The target is the sulfur carrier protein ThiS from the Terrabacteria group, a small protein that carries sulfur for thiamin synthesis; the chain shown may be one domain of it.

Target sequence: MKLTVNGEALEIEKSINVRELLVVAKADQPEYVTVQLNGEFVDHSGFDNTFVGDGDTVEFLYFMGGGAR

The binder is an antibody Fv, with a heavy-chain variable domain (HC) and a light-chain variable domain (LC).

Starting design: VH: EVQLVESGGGLVQPGGSLRLSCAASGYTFSKYSMNWVRQAPGKGLEWMGWIDTDSGKTIYADSVKGRFTFSLDTSKSTAYLQMNSLRAEDTAVYYCARELSLFSMDYWGQGTLVTVSS VL: DIQMTQSPSSLSASVGDRVTITCKASQNIHVLLAWYQQKPGKAPKALIYSASTLQSGVPYRFSGSGSGTDFTLTISSLQPEDFATYYCQQSISWPDTFGQGTKVEIK

Structure prediction before any mutation:
Amino acid sequence: MKLTVNGEALEIEKSINVRELLVVAKADQPEYVTVQLNGEFVDHSGFDNTFVGDGDTVEFLYFMGGGAR
Amino acid sequence: EVQLVESGGGLVQPGGSLRLSCAASGYTFSKYSMNWVRQAPGKGLEWMGWIDTDSGKTIYADSVKGRFTFSLDTSKSTAYLQMNSLRAEDTAVYYCARELSLFSMDYWGQGTLVTVSS
Amino acid sequence: DIQMTQSPSSLSASVGDRVTITCKASQNIHVLLAWYQQKPGKAPKALIYSASTLQSGVPYRFSGSGSGTDFTLTISSLQPEDFATYYCQQSISWPDTFGQGTKVEIK
């Protein structure tokens, strides 16, 4: 599958969930990240059960000044 | 604790068939997919394929495609490897290995030896 | 298929030495790289997954690094029980592939 993570292309053959995507994409501070999948927020409790697919757009967002990380 | 136990290995003649079992315990079987890996004597590790323990989807390495079949008995938390048309180059220790997140193999069984010779 | 090439094929070292094993992928595998230890007559044992994450119960003298195509397993102070063959494995695509192995011998 081919998806976009923070505007960058990512190509992966195998099925991954949001928690796995955070590792593959080397997301900063995965305990504090806010994730949008196709414009919809994904709750932290859903990271292990929400899978990404071909053509998906994922954004990692940090609120409350977390941009300095 | 997580445990994988392979069984069913033995001596078989070329062209023969054999069925291996991988009995899993200590975890929810359908939540982790299963890999089959073999190791010929004195050689490295060779991935043979994968089965999704939830859906039953299978992927086979080219070296075994058409001759080997993976299956499951979810009521027994057991994966099976049916080997047909066995050749001498299939002589190996056969492992099952549980797939962890990001597709690594966190737990391996002890292996079962298959010897294919006349 | 993604080819995984380990270096060296074998090495000898003394107890207490720092040992480095490298693994090179034929194409980008991001961080989807695992390391396994295998002792003679035993099943492989998971050491590291996702390039650098230590498996539970593995001693801290083991560490992994790298991303993309070049990866390293380091044993910071070699112990007698580290005498084994080490394999890397890419997991980004089917077929999964292993490096050819690195045999570590204690002088």

Residues are numbered sequentially along each chain as shown. The structures and the binding outcomes here are all computed, each outcome resting on a modeled interface, and none has been measured.

The starting design sits over a strand of the target (Ala9 to Ile12), the loop after it (Glu13 to Ile16), and a helix carrying Glu20, Val23 and Val24, with Lys26 just beyond. This surface mixes greasy side chains with charged ones. From the HC, CDR-H3 brings Leu102 to target Glu20 and Val23, and Phe103 to target Lys14 and Ile16. From the LC, CDR-L1 covers target Leu10, Val23, Val24 and Lys26, while CDR-L3 runs along target Ile12, Glu13 and Lys14, where LC Asp96 forms a salt bridge with the lysine. This design is the first baseline.

The first variant carries LC p.His30Tyr. His30, in CDR-L1, rests against target Leu10 and Val24. Introducing p.His30Tyr is predicted to raise binding to the target, so the change is kept. Tyr30 holds both contacts and adds a side-chain hydrogen bond to the backbone of target Glu11. A larger aromatic ring with a polar end probably suits a spot that offers both grease and exposed backbone.

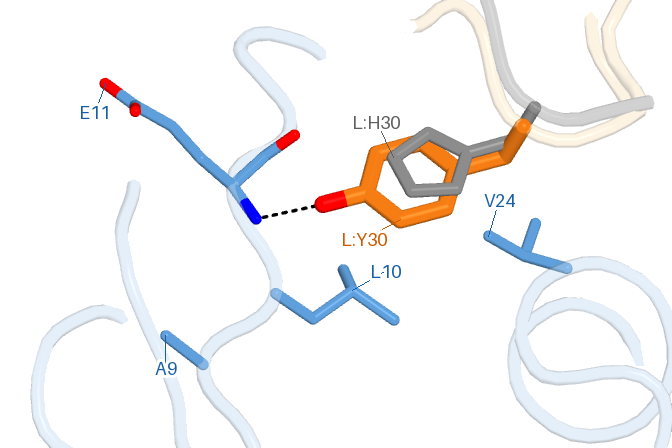
LC p.His30Tyr beside target Ala9, Leu10, Glu11 and Val24, with the old side chain in gray, the new one in orange and the target's residues in blue. Dashes in these pictures mark polar contacts in a single prediction; the description keeps to bonds found in a majority of the models.

The next variant joins HC p.Leu100Gly + LC p.Ile92Tyr. HC Leu100, in CDR-H3, has no lasting contact with the target; LC Ile92, in CDR-L3, sits against target Ile12. With both changes, the binder may well bind the target more avidly, by prediction, and the pair joins the baseline. Tyr92 still covers Ile12, and now also reaches Glu11, with a side-chain hydrogen bond to its backbone. LC Ser93 gains a hydrogen bond to target Glu13, while the HC loses some contacts with Glu20 and Ile16. Tyrosine's added polar group may explain the gain, but the two changes are not separated here.

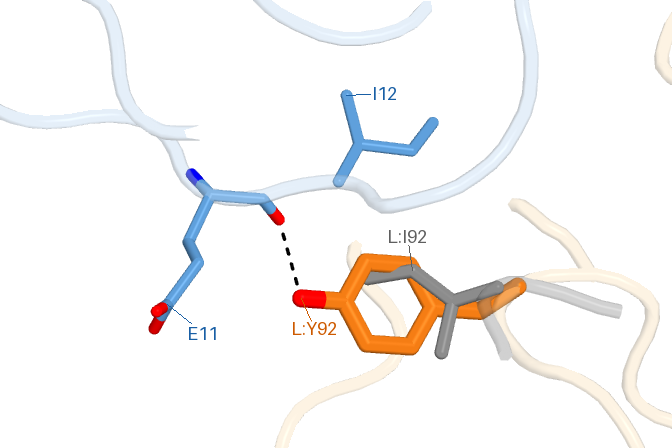
LC p.Ile92Tyr beside target Glu11 and Ile12.

Now come HC p.Leu102Phe + LC p.Leu32Glu. HC Leu102 lies against target Glu20 and Val23, and LC Leu32, in CDR-L1, against target Val24. Once the two are in the sequence, affinity is predicted to be much lower, and the baseline stands. The model finds no reliable placement for this variant, so its new contacts cannot be read. A negative charge facing a valine is a plausible part of the problem, though the pair leaves the blame unassigned.

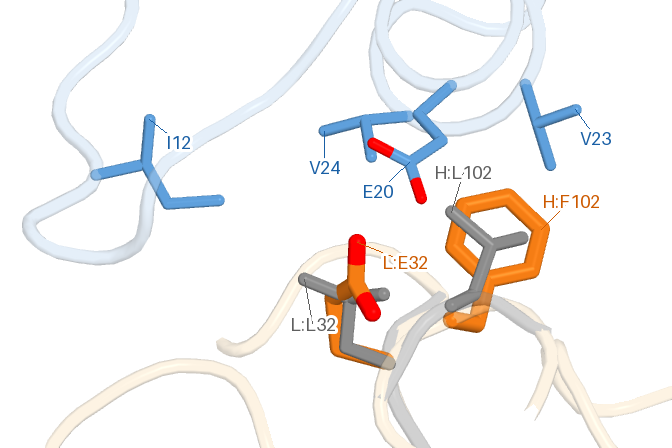
HC p.Leu102Phe and LC p.Leu32Glu, laid onto the earlier design's pose, near target Ile12, Glu20, Val23 and Val24.

LC p.Leu32Arg + p.Ser50Arg returns to the same leucine and its contact with target Val24. Ser50, in CDR-L2, only grazes target Val23. In this double mutant, binding to the target is predicted to be greatly diminished, and neither change is kept. Again there is no trustworthy pose to read. Two positive charges brought toward valines probably fit poorly, but which arginine matters more is unknown.

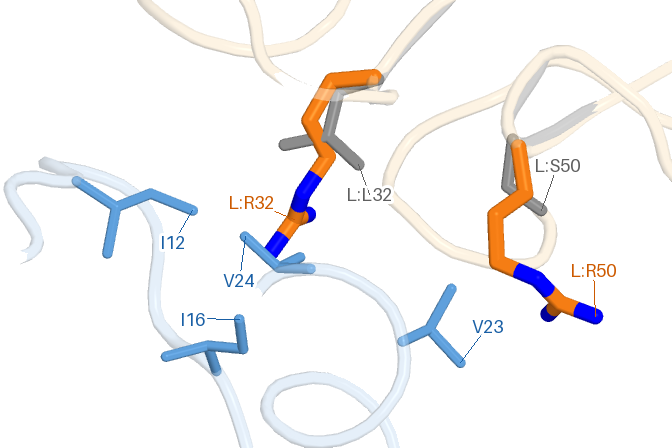
LC p.Leu32Arg and p.Ser50Arg, laid onto the earlier design's pose, near target Ile12, Ile16, Val23 and Val24.

The next variant is LC p.Val31Asn + p.Ser91Leu. Val31, in CDR-L1, touches target Val23 and Lys26; Ser91, in CDR-L3, makes a hydrogen bond to target Lys14 through its own backbone. Judged against the baseline, the pair confers strongly diminished binding in the prediction, and is dropped. The modelled pose is too uncertain to show what replaces the old contacts. Asparagine is more polar than valine and leucine bulkier than serine; either could disturb the fit.

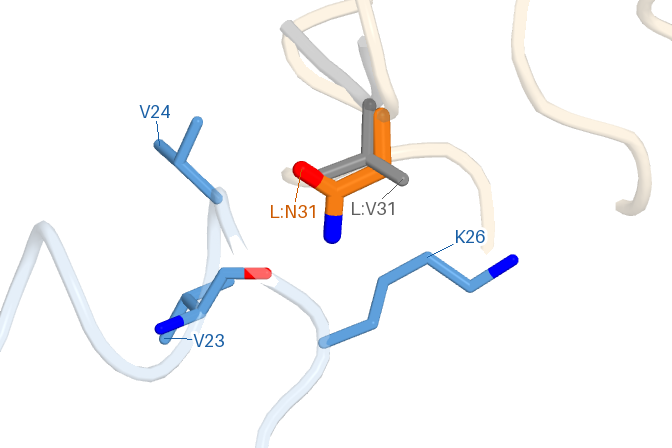
LC p.Val31Asn, laid onto the earlier design's pose, near target Val23, Val24 and Lys26.

HC p.Asp106Glu lengthens an acidic side chain in CDR-H3 that has no lasting contact with the target. Its predicted effect on binding is neutral, and the baseline stays as it is. Glu106 does not engage the target either. HC Phe103 regains contact with target Ile16 in this model, yet that brings no clear benefit. Keeping the charge, at a position away from the target, fits the small effect.

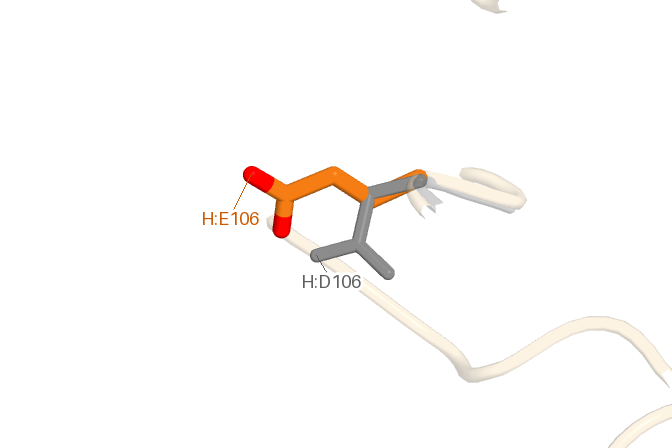
HC p.Asp106Glu, with no target residue close enough to be drawn.

LC p.Tyr30His + p.Tyr92Phe alters both tyrosines. Tyr30 covers target Leu10 and Val24, Tyr92 covers target Glu11 and Ile12, and each has a side-chain hydrogen bond to the backbone of Glu11. Introducing both changes is predicted to lower binding to the target, so both tyrosines stay. His30 keeps only Val24, Phe92 keeps only Ile12, and both hydrogen bonds vanish. Losing those polar contacts is the likely reason, with the two contributions left unseparated.

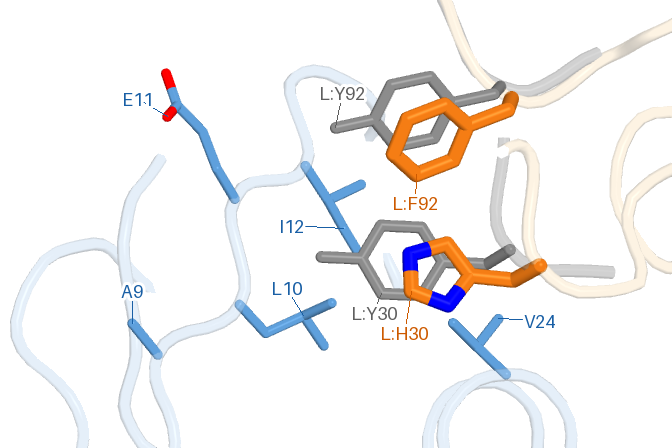
LC p.Tyr30His and p.Tyr92Phe beside target Ala9, Leu10, Glu11, Ile12 and Val24.

LC p.Leu32Gly tests Leu32 alone, removing the side chain that meets target Val24. With this change, the binder may well bind the target far less avidly, by prediction, and leucine is retained. No dependable pose emerges, so the new contacts stay unknown. Glycine has no side chain to cover the valine, which suggests that the greasy bulk of leucine matters here.

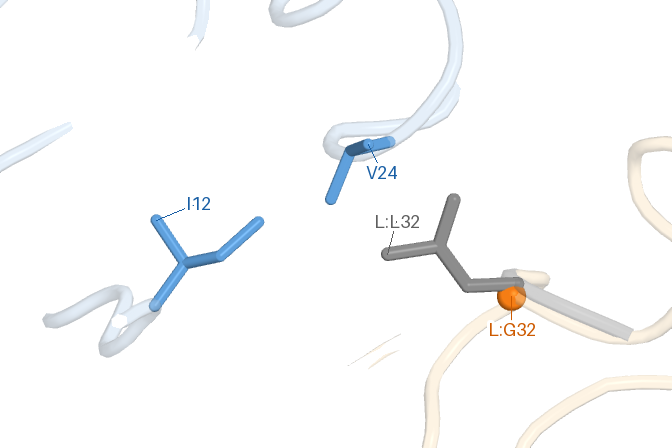
LC p.Leu32Gly, laid onto the earlier design's pose, near target Ile12 and Val24.

LC p.Val31Glu swaps a small greasy residue for an acidic one, where Val31 touches target Val23 and Lys26. Once it is in the sequence, affinity is predicted to be lower, and valine remains in the baseline. Glu31 actually stays near Lys26, touches Val24 and forms a side-chain hydrogen bond to the backbone of Val24, but contact with Val23 is gone. The new polar contacts apparently do not repay the lost greasy one.

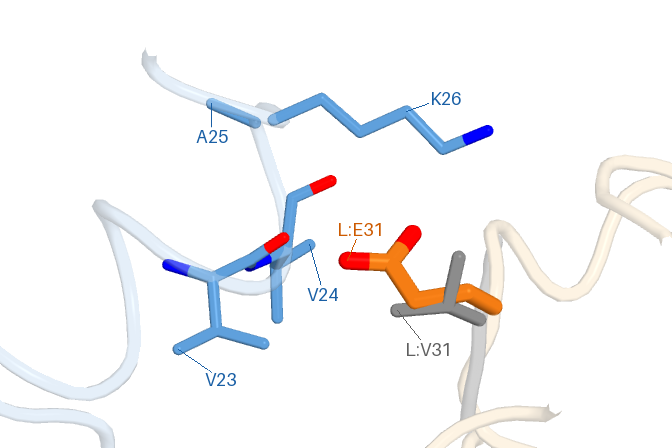
LC p.Val31Glu beside target Val23, Val24, Ala25 and Lys26.

HC p.Ser104Val + LC p.Ser91Gly comes next. HC Ser104, in CDR-H3, has no lasting contact with the target, while LC Ser91 makes its backbone hydrogen bond to target Lys14. In this double mutant, binding to the target is predicted to be enhanced, and both changes enter the baseline. Gly91 keeps the backbone hydrogen bond, which needs no side chain. Val104 still does not engage the target, but HC Leu102 regains a backbone hydrogen bond to Glu20 and HC Phe103 now covers Ile12 and Ile16 as well as Lys14. Those contacts may account for the gain; which change brings them is unclear.

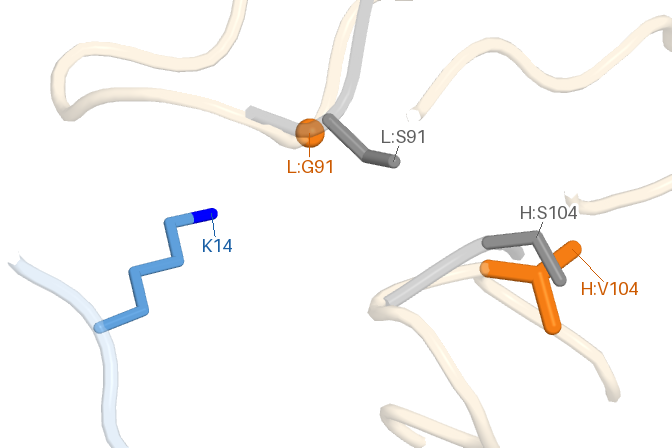
LC p.Ser91Gly and HC p.Ser104Val, with target Lys14 drawn.

LC p.Tyr30Gly + p.Tyr92Ser strips both aromatic rings, which still cover target Leu10, Glu11, Ile12 and Val24 and hydrogen-bond to the backbone of Glu11. Judged against the baseline, the pair confers diminished binding in the prediction, and is not carried forward. Gly30 loses its target contacts, and Ser92 only brushes Glu13 and Lys14. Contacts also disappear from HC Phe103 to Ile12, LC Val31 to Val23, and LC Ser67 to Lys26. Lost aromatic surface is a likely cause, shared between the two positions.

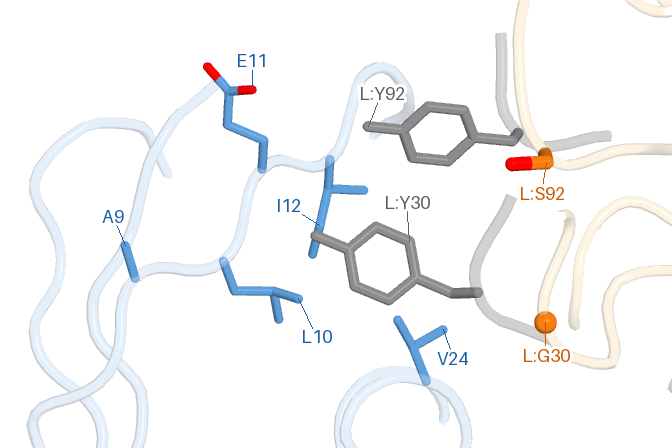
LC p.Tyr30Gly and p.Tyr92Ser beside target Ala9, Leu10, Glu11, Ile12 and Val24.

HC p.Phe103Asp changes the CDR-H3 aromatic that lies against target Ile12, Lys14 and Ile16. Its effect on binding is predicted to be severely detrimental, and phenylalanine stays. The model gives no reliable pose for Asp103. Its charge might seem suited to Lys14, but a small acidic group is a poor substitute for a ring between two isoleucines.

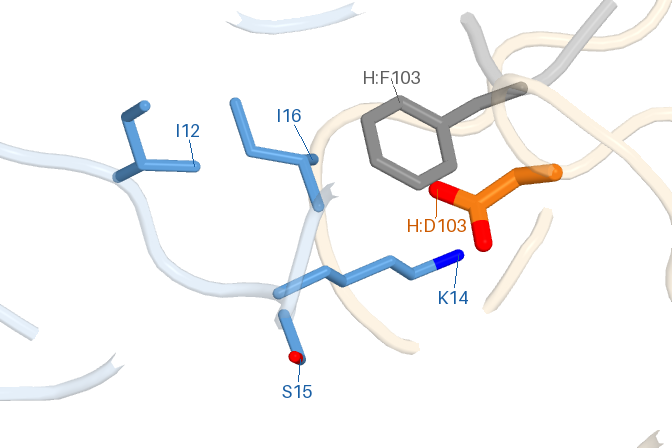
HC p.Phe103Asp beside target Ile12, Lys14, Ser15 and Ile16.

LC p.Tyr92Ile tests position 92 alone, where tyrosine covers target Glu11 and Ile12 and hydrogen-bonds to the backbone of Glu11. Introducing isoleucine is predicted to lower binding to the target, so tyrosine is kept. Ile92 still meets Ile12 but gives up Glu11. Nearby, LC Ser93 trades its hydrogen bond to Glu13 for looser packing, LC Trp94 gains a backbone hydrogen bond to Glu13, and HC Phe103 loses Ile12. Greasy contact alone seems insufficient here; tyrosine's polar group probably helps.

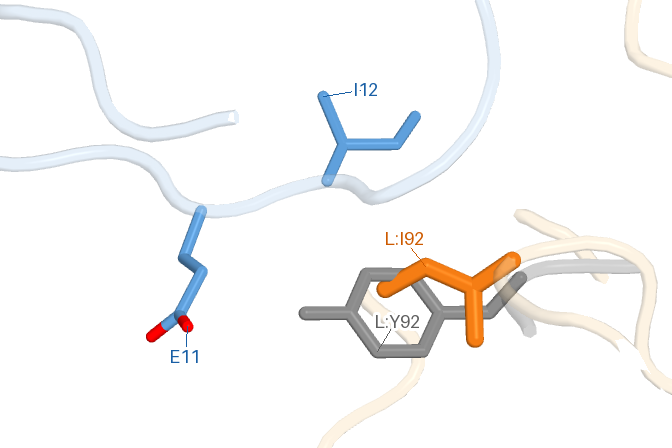
LC p.Tyr92Ile beside target Glu11 and Ile12.

HC p.Ser101Gln enlarges a polar CDR-H3 residue that lightly touches target Glu20. With this change, the binder may well bind the target about as before, by prediction, and the baseline is unchanged. Gln101 makes the same light contact, so the longer side chain appears to add little.

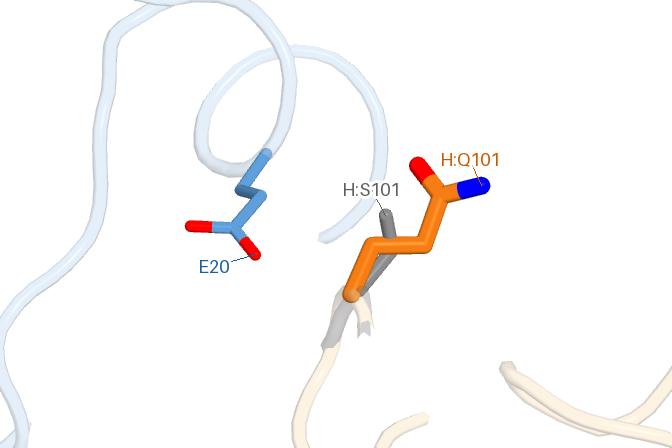
HC p.Ser101Gln beside target Glu20.

LC p.Tyr92Asp + p.Asp96Tyr affects two CDR-L3 positions: Tyr92, with its contacts to target Glu11 and Ile12, and Asp96, with its salt bridge to target Lys14. Once both are in the sequence, affinity is predicted to be far lower, and neither is kept. The new arrangement cannot be modelled with confidence. Acid at 92 sits near Glu11, and tyrosine at 96 cannot form the salt bridge; both may hurt.

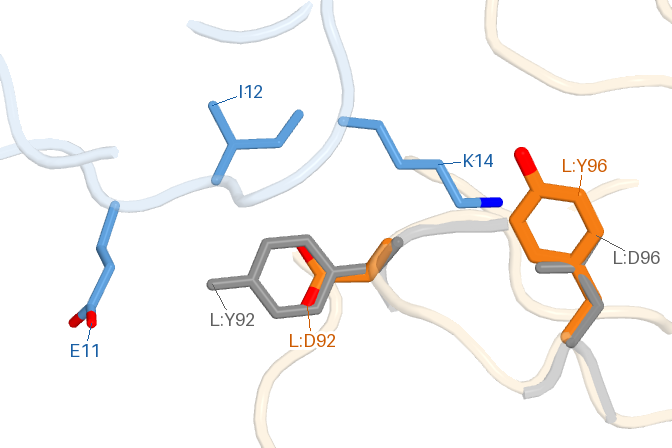
LC p.Tyr92Asp and p.Asp96Tyr, laid onto the earlier design's pose, near target Glu11, Ile12 and Lys14.

LC p.Trp94Gln + p.Asp96Phe alters the same end of CDR-L3. Trp94 lies against target Glu13 and Lys14, and Asp96 pairs with Lys14. In this double mutant, binding to the target is predicted to be sharply diminished, and the baseline holds. No trustworthy pose shows the new contacts. Phenylalanine cannot replace the negative charge, and glutamine lacks tryptophan's broad ring, but their shares cannot be told apart.

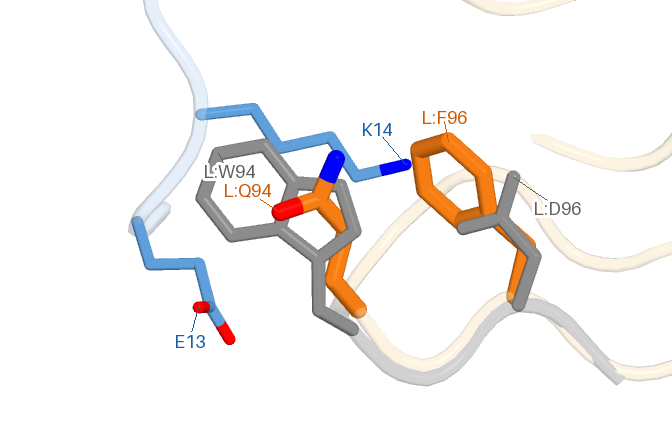
LC p.Trp94Gln and p.Asp96Phe, laid onto the earlier design's pose, near target Glu13 and Lys14.

HC p.Ser101Ile puts a greasy side chain where serine lightly touches target Glu20. Judged against the baseline, it confers no clear change in predicted binding, and is not adopted. Ile101 does rest more firmly on Glu20, but a greasy side chain against a charged one probably gains little.

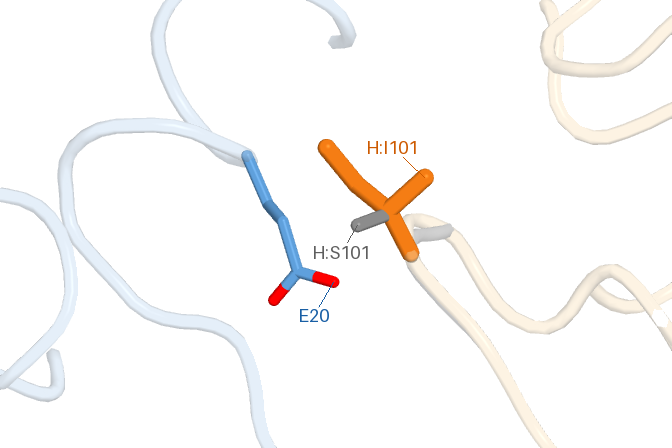
HC p.Ser101Ile beside target Glu20.

The overall best is therefore the baseline that combines HC p.Leu100Gly + p.Ser104Val with LC p.His30Tyr + p.Ser91Gly + p.Ile92Tyr. Its binding is predicted to be far stronger than that of the starting design, and its modelled interface is confident.

Final design: VH: EVQLVESGGGLVQPGGSLRLSCAASGYTFSKYSMNWVRQAPGKGLEWMGWIDTDSGKTIYADSVKGRFTFSLDTSKSTAYLQMNSLRAEDTAVYYCAREGSLFVMDYWGQGTLVTVSS VL: DIQMTQSPSSLSASVGDRVTITCKASQNIYVLLAWYQQKPGKAPKALIYSASTLQSGVPYRFSGSGSGTDFTLTISSLQPEDFATYYCQQGYSWPDTFGQGTKVEIK

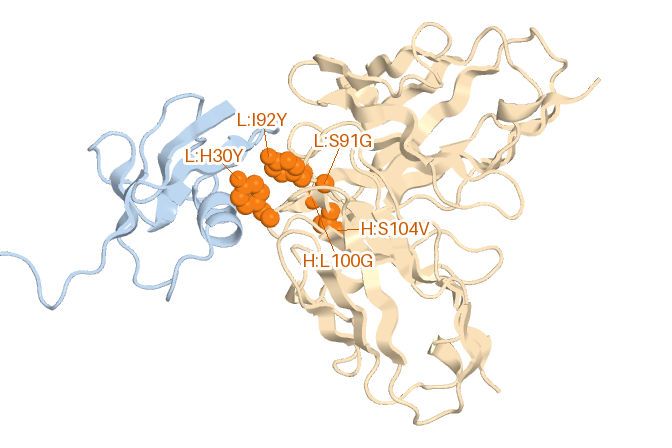
The whole final complex, with the target in pale blue, the binder in pale orange, and the side chains that differ from the start as orange spheres.

What does this target want from a binder? The predictions favor a greasy core edged with well-placed polar groups. On the LC, leucine at 32 suits target Val24: glycine alone is costly, and the variants with a charge there also fail. Valine at 31 suits Val23, and glutamate does worse even with Lys26 close by. Tyrosine at 92 is favored over isoleucine, combining cover for Ile12 with a hydrogen bond to the backbone of Glu11. Tyrosine at 30 plays a similar role and beats histidine in the starting design.

On the HC, Phe103 needs to stay aromatic and uncharged, as far as its one replacement shows, to cover Ile12, Lys14 and Ile16. Leu102 touches Glu20 and Val23, but was changed only alongside another residue, so its own weight is uncertain. The same caution applies to LC Asp96 and Trp94: keeping an acid to pair with Lys14 and a broad ring beside it is sensible, though not proven separately. At LC 91, glycine preserves the backbone hydrogen bond to Lys14, and a bulky leucine is best treated with suspicion. HC 101 and 106 tolerate the changes tried, so they offer freedom but little expected gain. Above all, the predictions advise against placing charge on the greasy patch or trimming the side chains that cover it.